# Redesigning a minibinder for a winged helix protein

The target was a winged helix DNA-binding protein from Sphingomonadales.

Target sequence: MADRASDYASIPTFAPIGSASAPVGASPVHASQVRDLLRARRIRADFLPGDLFADPAWDMLLDLLAAQLEQERVSVSSLCIAAAVPPTTALRWIGTLTDKGLVVRQADPQDGRRVFIALAQEAADALIAWFGASRRYLAV

Starting binder: RNEYEEVAERDYKRYKEEFDKLPENDEEKRIAEAIFEEALEFIDSFKDKYPDADEEEVEEFFKEAMEFFLSELKELLKKLR

Co-folded model of the target and the binder:
């Protein structure tokens, strides 16, 4: 079993660093919080016509953040499903997010040849900062 | 027969040729074959979700998917060289 996948698929990579507390100046973001946000957006269709709402870029970025926090890799097909738009539209958004430097391709030509999509570091940091800032508007 | 079978045969031959002409050695051939197979798996994963797509929609889907993975192959080969 080659170890090059450990940069993307190493199961323990994230857990020790952020598991105990939030040493950075904000509470840590948990995958369940990100998944709850995605679920809240999805259930709008139970109450309003669901075809009024589409934000594939946002949904892709949140799905990638949740997967990163879960230490899961995201295939192109899985990400397109998360976008909840036709797949040709989803592929174009992946291209746009790549061109803007928000996502990166994760293909290892020597060990793993499948294409996975991950957040660029700047995008992951921005999304985590967004969660920190947005909590004060949701405070109870 | 369905629209996917007709479009898939036509697009398969076209894109197989495009993928096959890019490698310059055996390692690159293996990579190209793996990414071509991933593209086919991607396309197949969505066929059941869109059974009512007409021929033009199926053709657009196949072309967009194959162009995406062809672009990925070109970038990978560039990094190897």
């Amino acid at each position: 079993m080659a170890d090059r996948a450990s940069d993307y698929a190493s199961i323990p990579t994230f857990a020790p660093i952020g598991s105990a507390s939030a040493p950075v100046g904000a509470s840590p973001v948990h995958a369940s919080q990100v998944r709850d946000l995605l679920r809240a957006r999805r259930i709008r269709a139970d109450f309003l016509p669901g075809d009024l709402f589409a934000d594939p870029a946002w949904d892709m970025l949140l799905d990638l953040l949740a997967a990163q926090l879960e230490q899961e890799r995201v295939s192109v097909s899985s990400l397109c499903i998360a976008a909840a738009v036709p797949p040709t539209t989803a592929l174009r958004w992946i291209g746009t997010l790549t061109d803007k430097g928000l996502v990166v391709r994760q293909a290892d030509p020597q060990d793993g040849r499948r294409v996975f999509i991950a957040l660029a570091q700047e995008a992951a940091d921005a999304l985590i900062a967004w969660f920190g800032a947005s909590r004060r508007y949701l405070a109870v | 027969r369905n629209e996917y079978e007709e479009v898939a045969e036509r697009d398969y031959k076209r894109y197989k040729e495009e993928f096959d002409k890019l490698p310059e050695n055996d390692e690159e051939k293996r990579i190209a074959e793996a990414i071509f197979e991933e593209a086919l798996e991607f396309i197949d994963s969505f066929k059941d979700k869109y059974p009512d797509a007409d021929e033009e929609e199926v053709e657009e889907f196949f072309k967009e998917a194959m162009e995406f993975f062809l672009s990925e192959l070109k970038e990978l080969l560039k990094k190897l060289r």

All structures and binding outcomes here were predicted from computer models of the two proteins together, rather than measured.

Step 1. With E75R in the binder's third helix, predicted binding appeared diminished. E75 had only grazed target R105, and the variant could not be docked with confidence. An arginine beside another arginine may be unwelcome, but so faint a contact did not really explain the loss. The starting design remained the current lead.

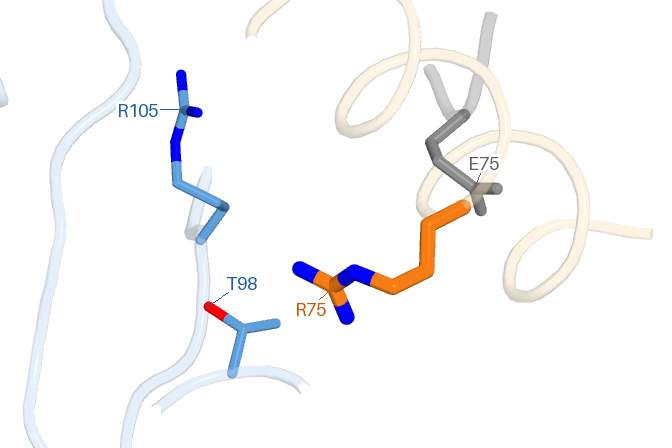
Binder change E75R near target T98 and R105, with the old side chain in gray, the new one in orange and target residues in blue. These views use one predicted model apiece and draw its polar contacts as dashes; the text follows the consensus of the predictions, so the two can differ.

Step 2. As a result of E64W and A65W, also in helix 3, predicted affinity fell sharply. Binder E64 had rested against target T88 and formed a salt bridge with target R92, while binder A65 just reached target L91. No reliable binding arrangement emerged. Two bulky rings probably crowded this target helix, besides removing a charge pair.

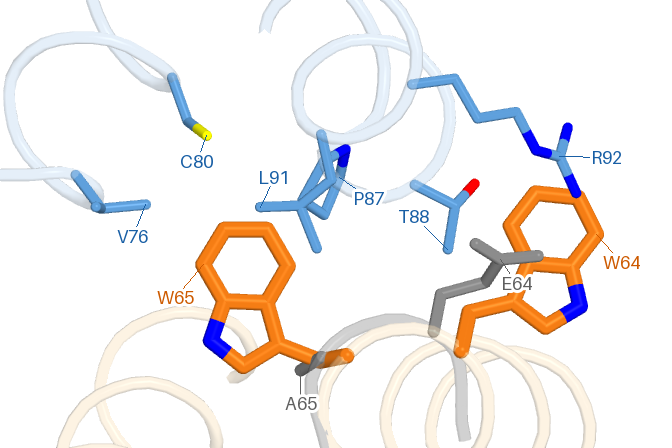
E64W and A65W, overlaid on the earlier design's pose, with target T88, L91 and R92.

Step 3. The variant with E38N, F61L and L76E showed a large gain in predicted affinity and became the current lead. In binder helix 2, E38 had leaned on target R114 and hydrogen-bonded to the backbone of target V115; N38 bonded instead to the target backbone at G112 and R113. In helix 3, L61 kept the phenylalanine's contacts with target P87 and T88, while E76 stayed against target A107 and added a salt bridge to target R113. Elsewhere, binder E60 picked up target T88, and binder F69 lost target V76. Holding R113 by both backbone and side chain plausibly helped, though no change was tested alone.

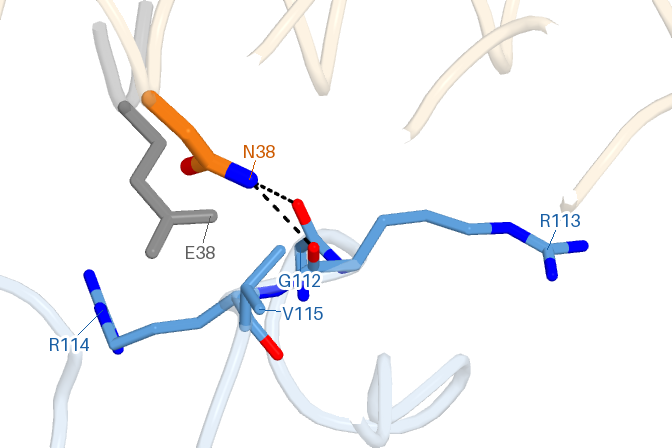
E38N beside target G112, R113, R114 and V115.

Step 4. The predicted consequence of E41D and F42Y, in helix 2, was greatly weakened binding. Binder E41 had paired with target R114, and binder F42 had sat in a mostly nonpolar patch of target V76, S77, C80 and L91. The variant's placement was uncertain. Aspartate may have been too short for the salt bridge, or the tyrosine hydroxyl costly to bury.

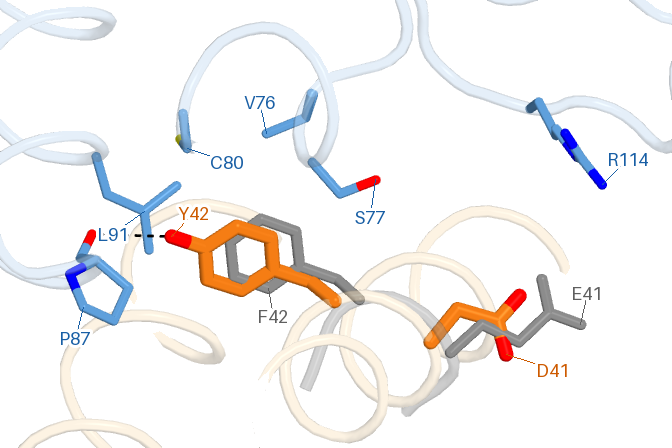
F42Y and E41D with target V76, S77, C80, L91 and R114.

Step 5. Against the target, the variant with E60W and F68W was predicted to perform far worse than the current lead. In binder helix 3, E60 had touched target T88 and paired with target R92, while F68 lay against target V76, L91, I94 and R105. Without a trustworthy model of the new complex, the likely suspects were the lost salt bridge and an oversized ring at 68.

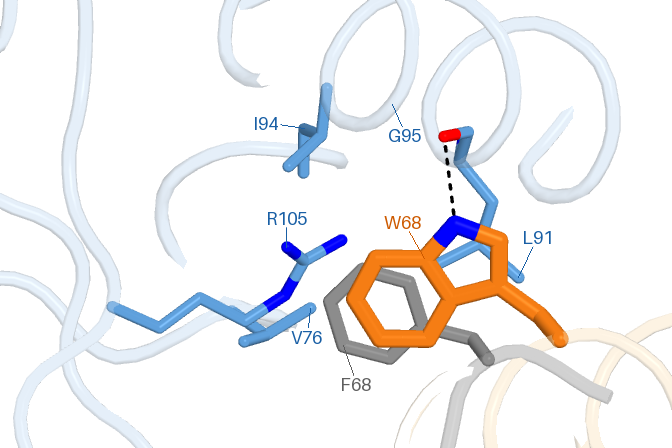
F68W among target V76, L91, I94 and R105.

Step 6. In the presence of F42L, E60R and F68M, modelled binding appeared much diminished, and the binder found no convincing position. The changes removed both aromatic rings that had covered target V76 and L91, and put a positive charge where binder E60 had attracted target R92. Poorer packing, repulsion or both could have been responsible.

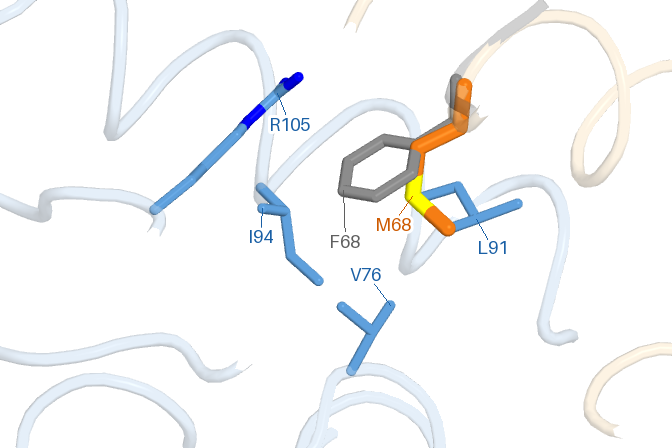
F68M, overlaid on the earlier design's pose, with target V76, L91, I94 and R105.

Step 7. With F42W, E60H and E76I, computed affinity decreased steeply. The binder gave up the glutamates that had paired with target R92 and R113, and its ring facing target V76, C80 and L91 grew larger. Any of these might have hurt, and the complex was too uncertain to show new contacts.

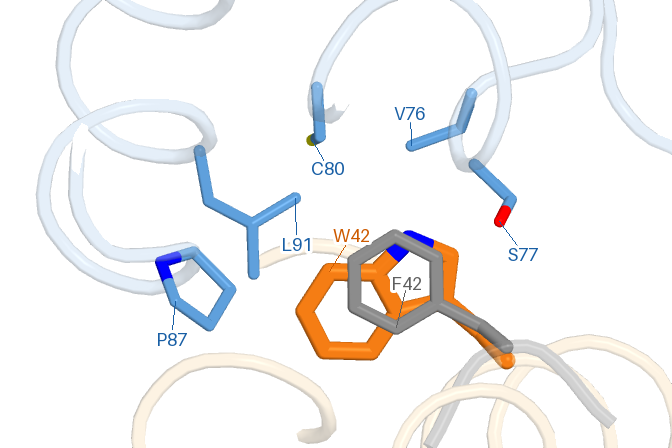
F42W with target V76, S77, C80, P87 and L91.

Step 8. Variant S45V, in helix 2, brought a gain in predicted affinity and became the current lead. The serine had only brushed target S77, whereas valine settled against it. Neighboring binder F46 gained contact with target C80, although binder E64 lost its packing against target R92. The branched, nonpolar side chain probably filled space that serine had left open.

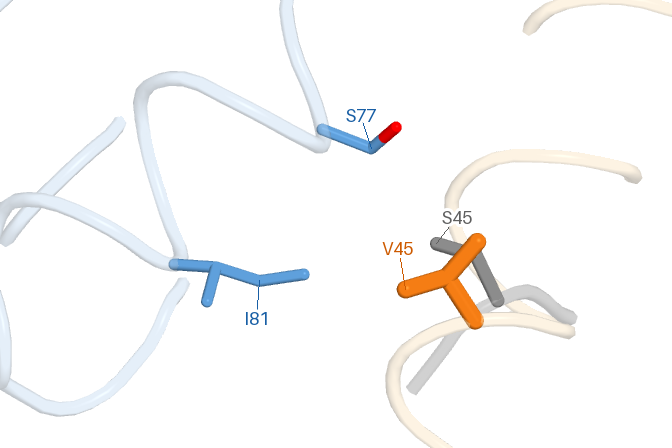
S45V next to target S77 and I81.

Step 9. The consequence of E75R, this time on the updated lead, was roughly preserved binding in the prediction. Binder E75 had no lasting target contact here, and R75 merely skimmed target R105, while binder N38 lost its hydrogen bond to the backbone of target R113. The change was not kept. The contrast with step 1 suggested that its effect depended on the surrounding design.

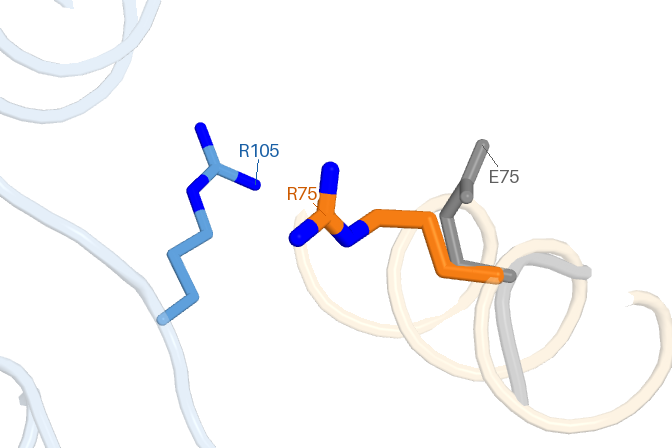
E75R alongside target R105.

Step 10. The variant with F46L and E60D performed far worse than the current lead in predicted binding. Binder F46, in helix 2, had spanned target S77, C80, I81 and P87, but leucine reached only P87. Binder D60 kept neither the glutamate's contact with target T88 nor its salt bridge to target R92, and binder L61 also lost T88. Both substitutions preserved the general chemistry, yet the new side chains apparently lacked the reach.

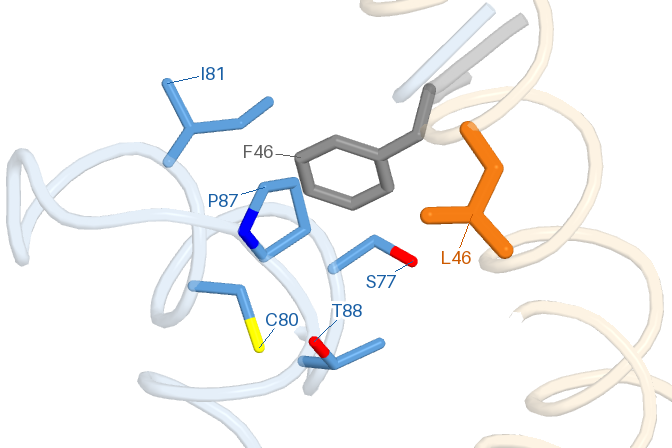
F46L with target S77, C80, I81, P87 and T88.

Step 11. With I31R, E41L and F42M in helix 2, predicted binding appeared greatly diminished. Binder I31 had lain against target R113, binder E41 had paired with target R114, and binder F42 had covered the patch around target C80 and L91. No dependable pose was found. Repulsion from R113, a missing salt bridge and a flexible chain replacing a flat ring were all possible causes.

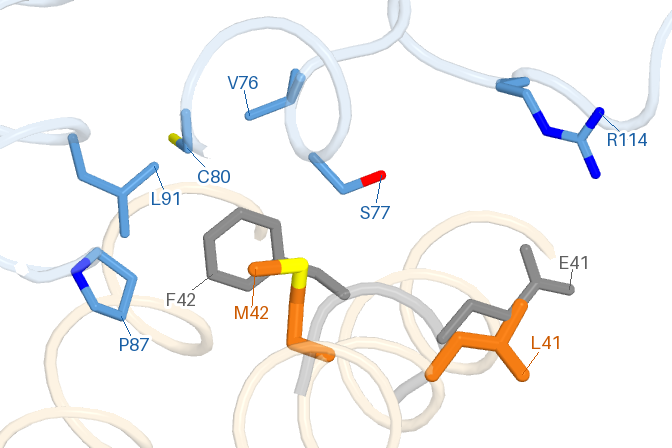
F42M and E41L, overlaid on the earlier design's pose, with target V76, C80, L91 and R114.

Step 12. As a result of R1S and Y50M, predicted affinity increased, and both were carried forward. Binder position 1 made no steady target contact before or after. In the loop following helix 2, M50 rested on target P87 just as tyrosine had. Methionine may have fitted the proline ring more comfortably, but the contacts did not explain the gain or show which change produced it.

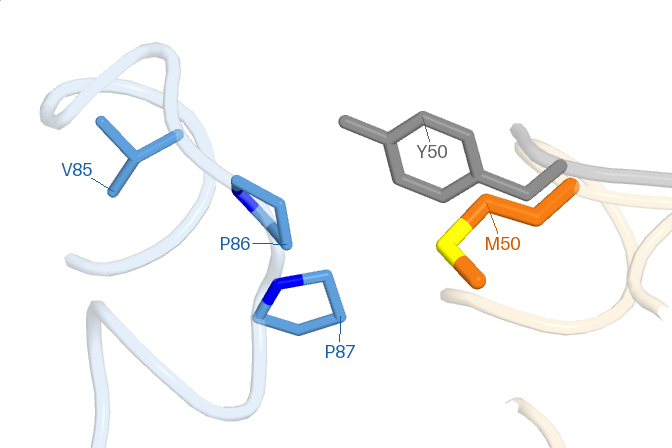
Y50M near target V85, P86 and P87.

Step 13. The variant with I31V, A34G and F46M, all in helix 2, showed a loss in computed affinity. Binder V31 still met target R113, and binder M46 kept all the phenylalanine's partners. Binder A34 had pressed against target R113, but glycine only grazed it and target G112. Binder N38 traded its bonds to the target backbone at G112 and R113 for V115, and binder F42 lost target P87. Glycine might have loosened the helix, though its effect was not isolated.

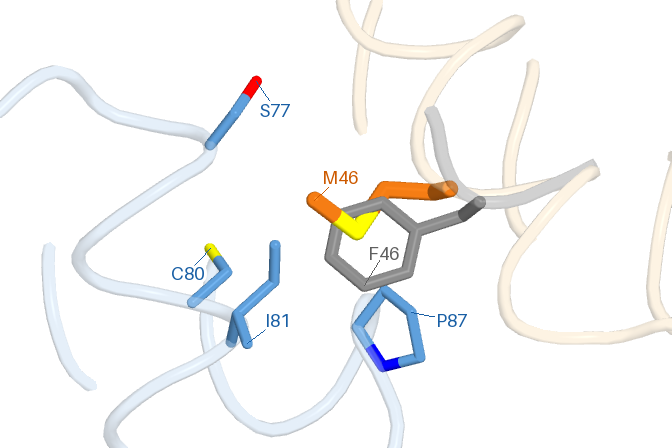
F46M with target S77, C80, I81 and P87.

Step 14. The predicted consequence of K49F, at the end of helix 2, was weakened binding. Both side chains lay against target I81, so the contacts offered no explanation. Lysine may have suited this spot because its carbon chain can touch isoleucine while its charged tip stays in water.

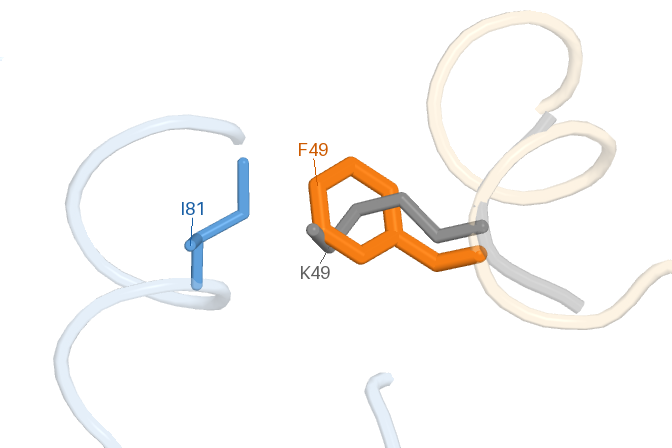
K49F beside target I81.

Step 15. Against the target, the helix 2 variant with D26E, N38D and D44E was predicted to do worse than the current lead. Binder positions 26 and 44 had no stable target contacts in either form. Binder D38 left the target backbone at G112 and R113, instead packing and forming a salt bridge with target R114 and bonding to the backbone of target V115, much like the original E38. Binder E72 gained packing against target R105, but binder E76 lost its salt bridge to target R113. The new contacts seemingly did not repay the looser hold on R113.

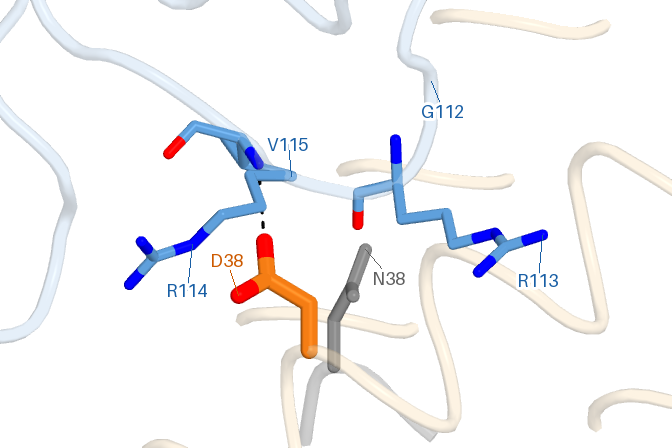
N38D with target G112, R113, R114 and V115.

Step 16. In the presence of E41I and A65V, modelled binding appeared sharply diminished. Binder V65 made fuller contact with target L91 than alanine had, but binder I41 had no steady partner to replace the salt bridge with target R114, and binder V45 slipped off target S77. The lost charge pair, crowding at 65 or both may have outweighed the extra packing.

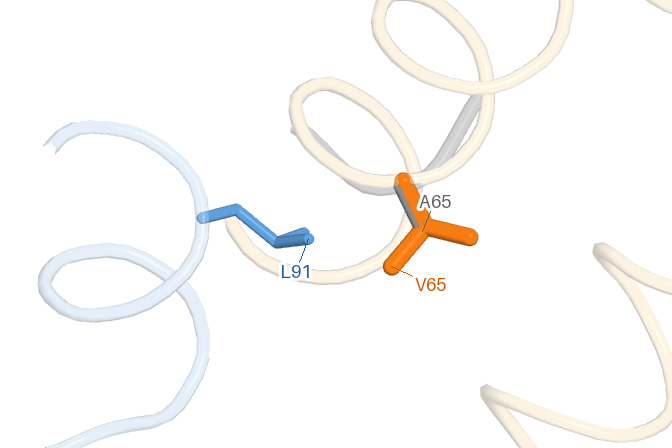
A65V next to target L91.

The best design was the one from step 12, carrying R1S, E38N, S45V, Y50M, F61L and L76E. It was predicted to bind far better than the starting design, and its interface was modelled with confidence.

Final binder: SNEYEEVAERDYKRYKEEFDKLPENDEEKRIAEAIFENALEFIDVFKDKMPDADEEEVEELFKEAMEFFLSELKEELKKLR

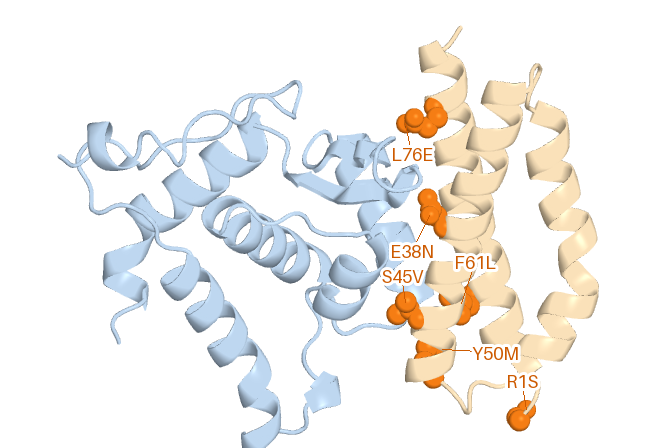
The whole final complex, with the target in pale blue, the binder in pale orange and side chains that differ from the start as orange spheres.

What did this target want from a binder? The predictions favored a nonpolar center, with binder F42, F46 and F68 covering target V76, C80, I81, P87, L91 and I94. Every variant that replaced one of these phenylalanines fared worse, though each carried other changes too. Around them, the preferred binder had a small nonpolar V45 on target S77, M50 and L61 on target P87, and F69 on target V76 and V115.

Beyond that center, the predictions favored glutamates long enough to reach the target's arginines: binder E41 for R114, E60 and E64 for R92, E72 for R105, and E76 for R113. Target R113 was also held by binder I31 and A34, with a neutral N38 bonding to its backbone. The models argued against shortening or removing the paired glutamates, enlarging binder A65, making position 38 acidic or putting phenylalanine at 49, although only the last of these was tested alone.